# Designing a nanobody against an NFACT RNA-binding domain

How does a binder grip a surface where oily side chains and exposed backbone lie among charged residues? It has to cover the greasy patches without leaving hydrogen-bonding groups or charges stranded. That is the problem posed by this site on an NFACT RNA-binding domain-containing protein from Bacilli. All structures and effects here are computed predictions, and real binding may differ.

Target sequence: MASDGKTIILVGRNNLQNDELTFKIAKKDELWFHAKDIPGSHVVITGNLNPSDEVKTDAAELAAYYSKARFSNLVQVDMIEAKKLNKPTGGKPGFVTYTGQKTLRVTPEEEKIKAMKLTD

Starting nanobody: QVQLQESGGGVVGPGGSLRLACAFSGRTFSNYAMAWFRQTPGEERDFVAAISPNGGSTSYGDFVEGRFTITRDNAKNTVNLQMNFLKPEDTADYYCAASLGNPIILGDLYWGQGTQVTVSS

Predicted structure:
């Protein structure tokens, strides 16, 4: 759940969960996040189609934290509506393609991520 | 440790209603986001609904189509799923799940044991 205390954020941790999250759970107009061009979790903001910039930043930081770039500064994270994602025929679970995304630059802070998992 | 116990399943006719309950114990309930999933034999689990720790946000699977409502009562440590206008396609084992804080991390859920819902003519 985001730092606003009420917005639900979903995170997949493996290829099968990422595939389920992205193509079965995420609604077409919900925002999806993933660290650009590197292995990492898929992250979806659900239940809120107009999340604040703070919530978008929280989702992007989670995508960066649960990626190969976890310890990097200014990780690029793509943000896009789920309806614009494509699952290539014959692709591995969790593999997606897309165009038209916005890219955020975030630095995941371990203490902030831990606090999100423990708040409320 | 988190413990979850579902109840309220049963057999109803098409168009009927059921109210599922999930009792949470072992930890501080208000720190957990809660969810319902369902599973038919031979299928993967499907997401039904989720509710934030404070109840301020909910989300539903597309197949719900406004028929189900998730609620929570933090004073009683329960989460409920009100199921209306039930269809045969809703027949499944329904599972309560819990996730500490935010976000809901799909690989780290605590699970209940399930309650069967059967919708038959």
């Amino acid at each position: 759940m985001a730092s606003d205390g009420k917005t639900i954020i979903l995170v997949g941790r493996n290829n099968l969960q990422n595939d389920e999250l992205t193509f079965k759970i995420a609604k077409k107009d919900e925002l999806w996040f993933h660290a650009k061009d590197i292995p990492g979790s898929h992250v979806v903001i659900t239940g809120n189609l107009n999340p604040s910039d703070e919530v978008k930043t929280d989702a992007a930081e989670l995508a960066a934290y649960y990626s190969k770039a976890r310890f990097s500064n200014l990780v690029q994270v793509d943000m896009i509506e789920a309806k614009k994602l494509n699952k290539p025929t014959g692709g591995k679970p969790g593999f997606v393609t897309y165009t038209g995304q916005k890219t955020l630059r975030v630095t995941p802070e371990e203490e902030k991520i831990k606090a999100m998992k423990l708040t409320d | 440790q988190v413990q979850l116990q579902e109840s309220g399943g049963g057999v109803v006719g098409p168009g009927g209603s059921l109210r599922l309950a999930c009792a949470f114990s072992g930890r501080t309930f208000s720190n957990y986001a809660m969810a319902w999933f369902r599973q038919t034999p031979g299928e993967e689990r499907d997401f039904v609904a989720a509710i934030s720790p404070n109840g301020g946000s909910t989300s539903y699977g597309d197949f719900v189509e406004g028929r189900f409502t998730i609620t929570r009562d933090n004073a009683k440590n329960t989460v409920n799923l009100q199921m209306n206008f039930l269809k045969p396609e809703d027949t499944a084992d329904y599972y309560c799940a819990a996730s500490l804080g935010n976000p809901i991390i799909l690989g780290d859920l605590y699970w209940g044991q399930g309650t069967q819902v059967t919708v038959s003519s």

Numbering runs sequentially along each chain, without an antibody scheme. The nanobody's CDR3 loop pairs backbone to backbone with the target strand carrying Ile9 and Val11, while CDR2 lies against the target's Lys6, Ile8 and Thr46. Every mutation is in the nanobody, and each design is built on and compared with the best so far, called the working design.

1. What does Thr58→Arg do in CDR2? Result: computed binding stays about the same. Threonine only grazes the target's Ile8 and Gly47, and arginine does no more. The added charge finds no partner, and the starting sequence remains the working design.

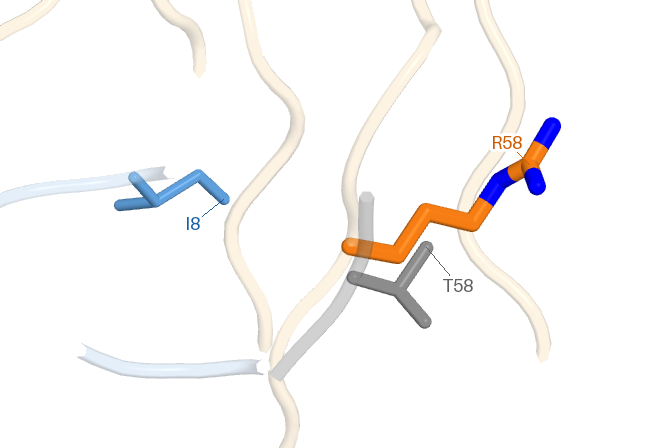
Thr58→Arg near the target's Ile8, with the old side chain in gray, the new one in orange and target residues in blue. Each close-up shows one of several predicted models, with close polar atoms joined by dashes; the description keeps to bonds found in a majority of the models.

2. How about Thr58→Ser + Ile105→Gly, in CDR2 and CDR3? Result: computed binding goes down sharply, and no reliable bound arrangement emerges. Ile105 had rested against the target's Arg13, Tyr66 and Lys117. Glycine removes that side chain and loosens the backbone, making it a likelier culprit than the change at peripheral position 58, though neither is tested alone.

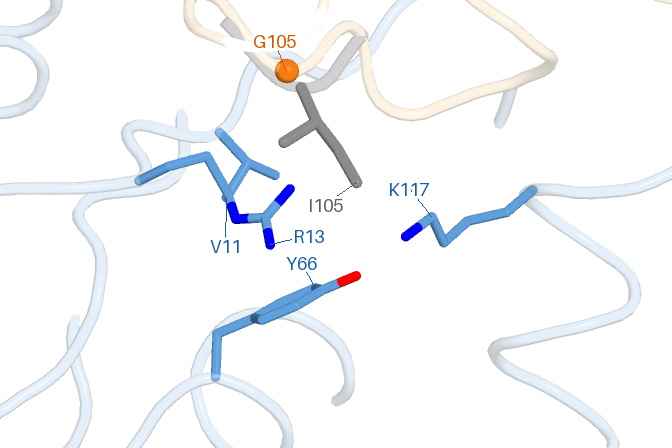
Ile105→Gly with the target's Val11, Arg13, Tyr66 and Lys117.

3. What comes of two aromatic rings, Ser57→Trp + Ile104→Tyr? Result: this is expected to be a weaker binder, and its placement on the target is uncertain. In CDR2, Ser57 had hydrogen-bonded to the backbone of the target's Lys6 and touched Ile8. In CDR3, Ile104 had lain against the target's Ile8 and Leu10 while pairing with the strand. Either larger ring could crowd these close contacts.

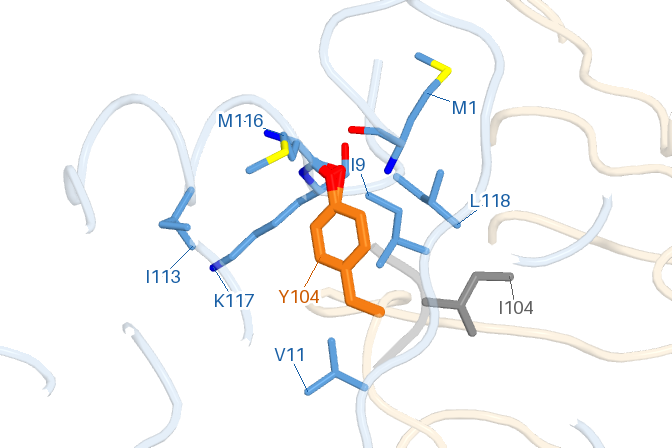
Ile104→Tyr among the target's Met1, Ile9, Val11, Met116 and Leu118.

4. What happens with Tyr32→Arg in CDR1? Result: computed binding goes up. Tyrosine had no consistent contact, whereas arginine lies along the target's Leu118 and forms a salt bridge with Asp120. A long, positive side chain plausibly suits this mix of hydrocarbon and acid. Elsewhere, the nanobody's Leu100 trades packing against the target's Leu118 for backbone hydrogen bonding, and CDR2 shifts its contacts from the target's Gly5 toward Lys6. This becomes the working design.

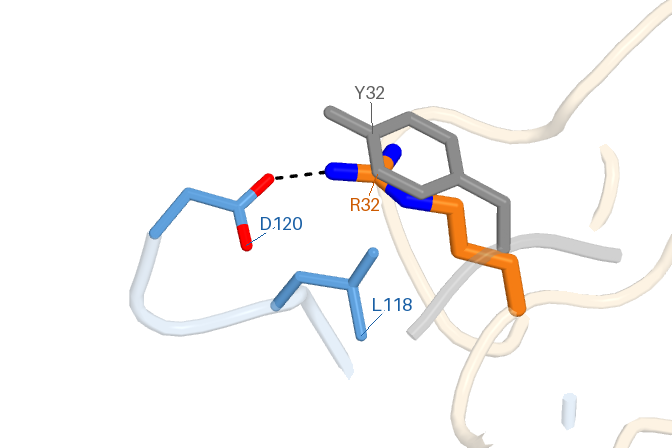
Tyr32→Arg beside the target's Leu118 and Asp120.

5. How does Ile104→Phe fare in CDR3? Result: a much weaker binder is expected. The ring keeps isoleucine's contact with the target's Leu10 and reaches Leu118, but backbone pairing with Ile9 disappears, leaving only the link to Val11. In this loop, fitting the ring seems to pull the backbone partly off the strand, so the mutation is set aside.

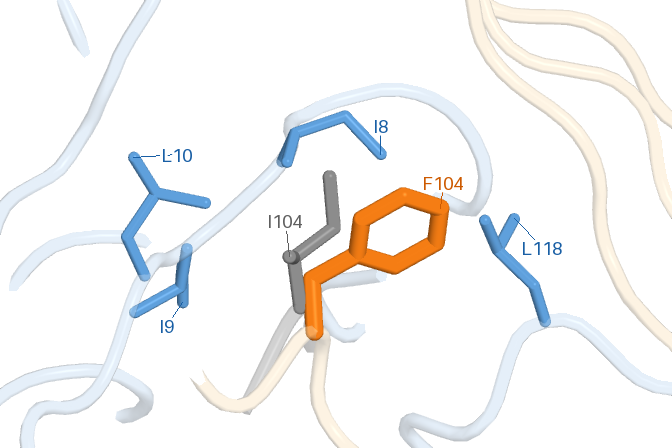
Ile104→Phe with the target's Ile8, Ile9, Leu10 and Leu118.

6. Does the branching of a CDR3 side chain matter in Ile105→Leu? Result: computed binding is essentially unchanged. Leucine covers the target's Val11, Arg13 and Tyr66 just as isoleucine does, suggesting that either shape supplies enough hydrophobic bulk. The nanobody's framework Asp46 also comes near the target's similarly charged Glu20. The working design keeps Ile105.

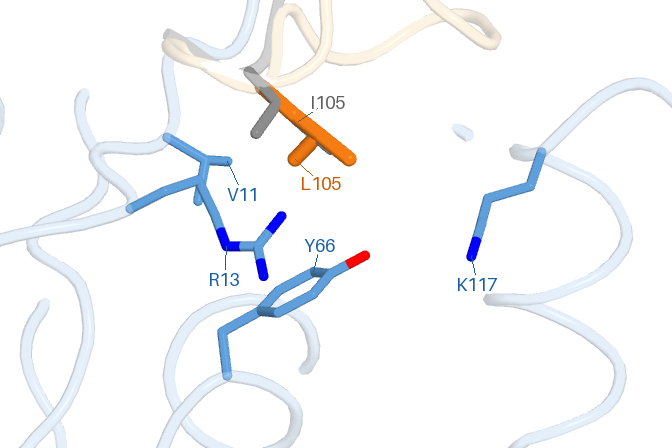
Ile105→Leu against the target's Val11, Arg13, Tyr66 and Lys117.

7. What is the effect of Ser59→Tyr in CDR2? Result: computed binding goes down. Serine had hydrogen-bonded to the target's Thr46. Tyrosine gives up that bond, bonds instead to Glu30 and the Ile25 backbone, and spreads over Lys27, Thr46 and Gly47. Meanwhile, the nanobody's Ser52 and Asn54 lose hold of the target's Lys6, and its Asp46 approaches the target's Glu20. The ring appears to buy its contacts by displacing the rest of the loop.

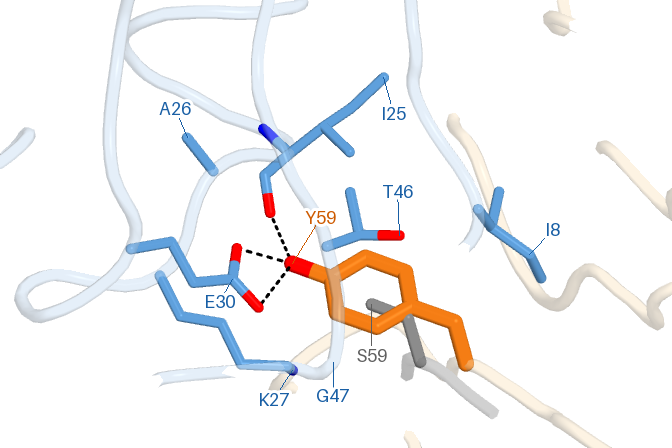
Ser59→Tyr among the target's Ile25, Lys27, Glu30, Thr46 and Gly47.

8. What follows from Arg32→Ala + Asp108→Gln, in CDR1 and CDR3? Result: computed binding falls steeply, with no dependable docking position. Arg32 had paired with the target's Asp120, and Asp108 with the target's Arg13. Neutral replacements cannot form these salt bridges, which probably explains the loss, although each mutation's share is unknown.

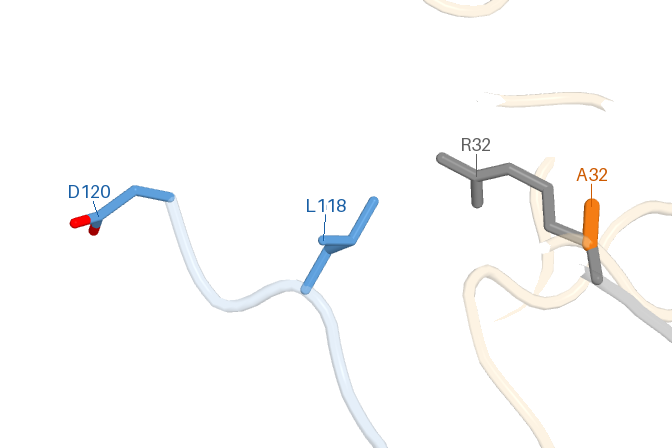
Arg32→Ala near the target's Leu118 and Asp120.

9. What does Gly101→Asp bring to CDR3? Result: the design is expected to be a far weaker binder, and the prediction settles on no convincing complex. Glycine had only brushed the target's Met116, Lys117 and Leu118. Light contact need not mean spare room: aspartate may add unwelcome bulk and charge, or restrict a bend that glycine allows.

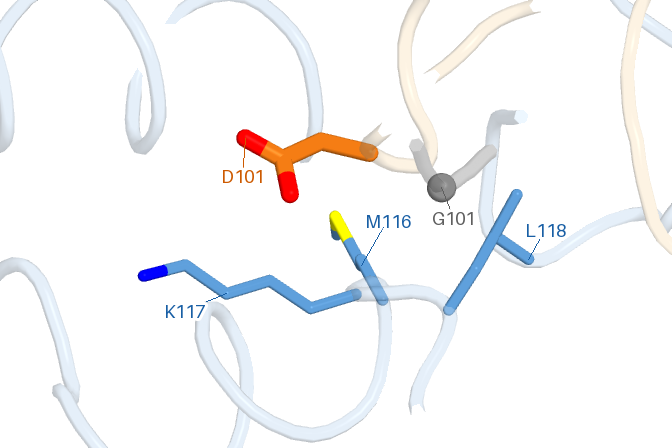
Gly101→Asp alongside the target's Met116, Lys117 and Leu118.

10. How do Asn31→Ser + Ser57→Leu play out in CDR1 and CDR2? Result: computed binding goes down a long way. Position 31 touches the target's Leu118 with either side chain. Leu57 leans on the target's Lys6 and Thr7 but loses serine's hydrogen bond to the Lys6 backbone and its contact with Ile8. That makes position 57 the stronger suspect, even as the nanobody's Gly107 gains a backbone hydrogen bond to the target's Gln17.

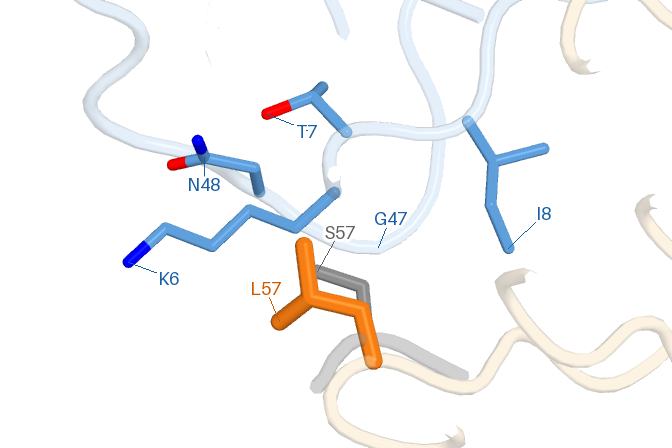
Ser57→Leu near the target's Lys6, Thr7, Ile8 and Gly47.

11. What about isoleucine in both CDR2 and CDR3, Asn54→Ile + Leu106→Ile? Result: a weaker binder is expected. Ile106 preserves leucine's contacts with the target's Val11 and Gln17 and adds Leu21. Position 54 moves from the target's Lys6 to Gly5, and the nanobody's Ser52 loses its hydrogen bond to the Lys6 backbone. The disturbance in CDR2 may be the cost, but the two effects cannot be separated.

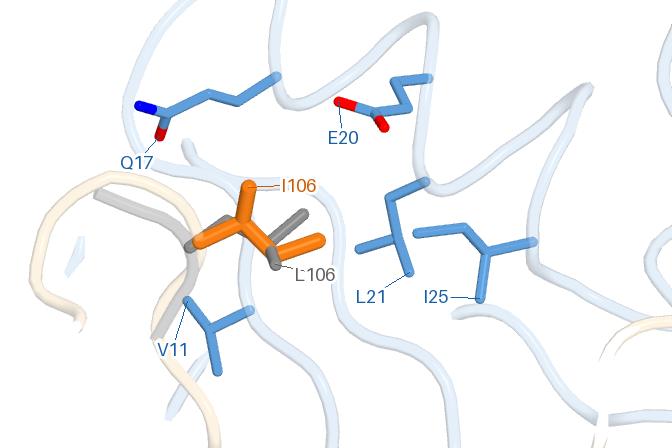
Leu106→Ile with the target's Val11, Gln17 and Leu21.

12. How does CDR2 respond to Ala50→Trp + Ser52→Arg? Result: computed binding drops heavily, and the nanobody has no well-defined position on the target. Ala50 had just skimmed the target's Ile8, while Ser52 sat against Lys6 and Ile8 and bonded to the Lys6 backbone. Two large side chains probably overfill this space, and arginine also brings positive charge toward a lysine.

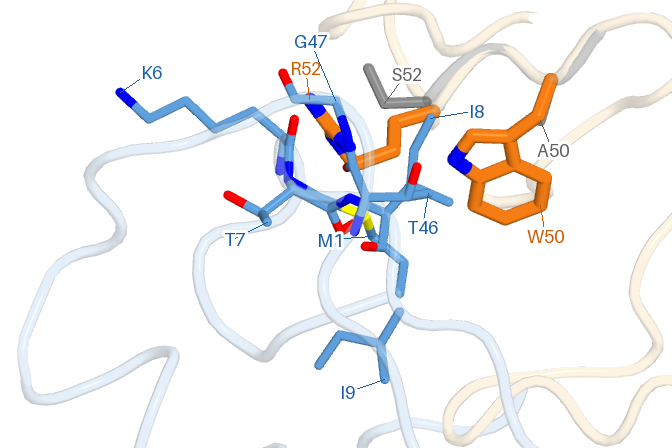
Ala50→Trp + Ser52→Arg, overlaid on the working design's pose, near the target's Lys6, Thr7 and Ile8.

13. What do Gly101→Asp + Pro103→Ser do together in CDR3? Result: computed binding goes down, though less than with Gly101→Asp alone. Asp101 now rests on the target's Met116, while Ser103 touches Ile9 and gives up proline's contacts with Leu62 and Met116. Replacing the rigid proline may let the loop partly accommodate aspartate. Neither mutation is kept.

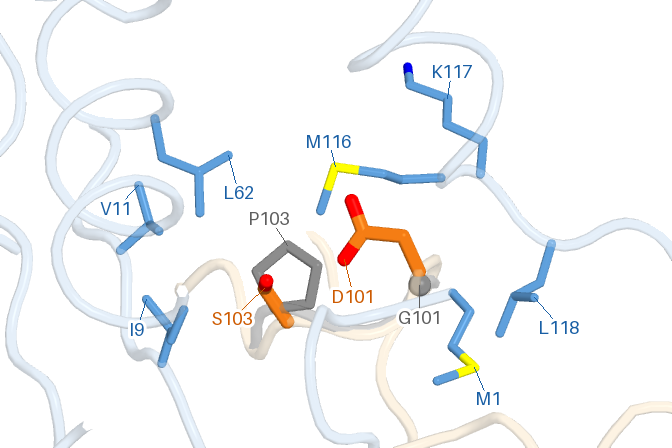
Gly101→Asp + Pro103→Ser among the target's Ile9, Leu62, Met116 and Lys117.

14. What happens when CDR3 carries Pro103→Val + Ile104→Phe? Result: this is expected to be a much stronger binder. Valine retains proline's contacts with the target's Leu62 and Met116, adds Ile9, and hydrogen-bonds backbone to backbone with Met116. Phe104 lies on the target's Leu10 and, unlike in design 5, keeps the pairing with both Ile9 and Val11. The nanobody's Leu100 and Gly101 form backbone bonds with the target's Thr119 and Lys117, while Leu100 swaps its bond to Leu118 for packing and CDR1 leaves that residue. Valine favors extended strands and has the backbone NH that proline lacks, so it may let the loop fit the ring without unpairing. Valine is not tested alone, so the gain belongs to the pair, which joins the working design.

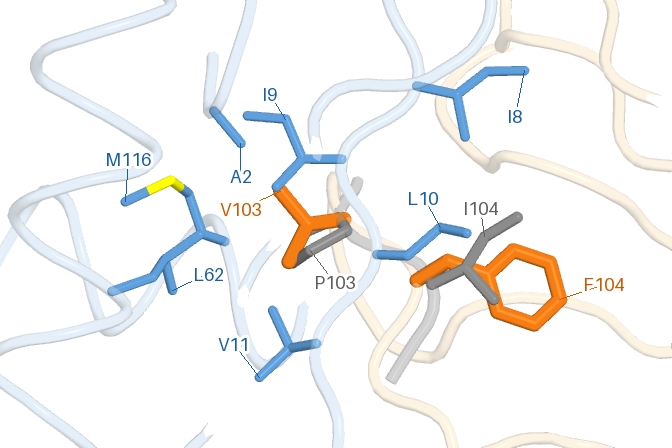
Pro103→Val + Ile104→Phe with the target's Ile9, Leu10, Val11, Leu62 and Met116.

15. What difference does one methyl group make in CDR2, with Ser57→Thr? Result: computed binding goes down sharply. Threonine still bonds to the backbone of the target's Lys6 and touches Gly47, but loses serine's bond to the Gly47 backbone and its contact with Ile8. The nanobody's Asn102 also loses backbone pairing with the target's Ala115. A very tight fit would explain this, and agrees with the losses in the designs carrying tryptophan or leucine here.

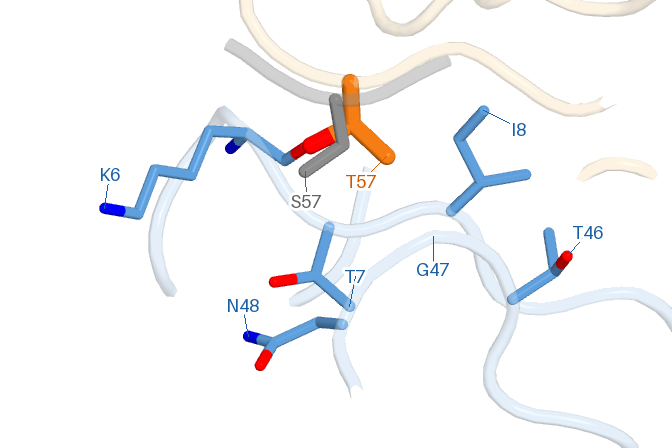
Ser57→Thr near the target's Lys6, Ile8, Thr46 and Gly47.

The best design overall is design 14, carrying Tyr32→Arg + Pro103→Val + Ile104→Phe. Its interface is confidently modelled, and it is expected to be a much stronger binder than the starting nanobody.

Final nanobody: QVQLQESGGGVVGPGGSLRLACAFSGRTFSNRAMAWFRQTPGEERDFVAAISPNGGSTSYGDFVEGRFTITRDNAKNTVNLQMNFLKPEDTADYYCAASLGNVFILGDLYWGQGTQVTVSS

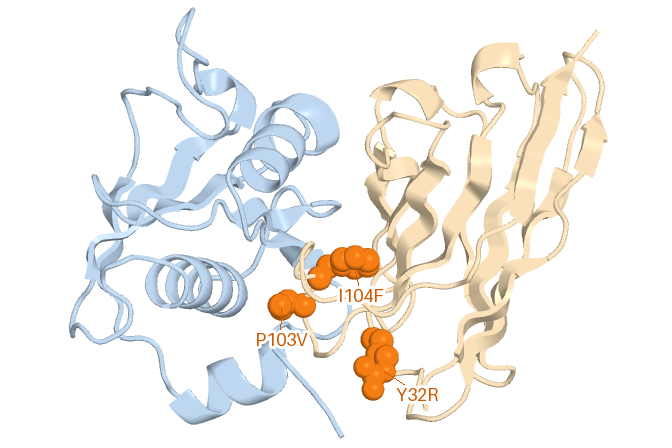
The final complex, with the target in pale blue, the nanobody in pale orange and the side chains that differ from the start as orange spheres.

So what does this target want? The predictions favor a CDR3 that pairs its backbone with both the target's Ile9–Val11 strand and its Ala115–Thr119 stretch. In the nanobody, that means glycine at 101, valine at 103 together with phenylalanine at 104, and isoleucine or leucine at 105. Around this core, they favor complementary charges: Arg32 facing the target's Asp120 and, less firmly established, Asp108 facing its Arg13. In CDR2, they favor small, hydrogen-bonding serines at 57 and 59, and probably at 52.

The predictions argue against extra bulk at those serines, aspartate at 101, phenylalanine at 104 while proline precedes it, and probably stripping the side chain from 105. Above all, they favor side chains that fit while leaving the hydrogen bonds to the target's backbone intact.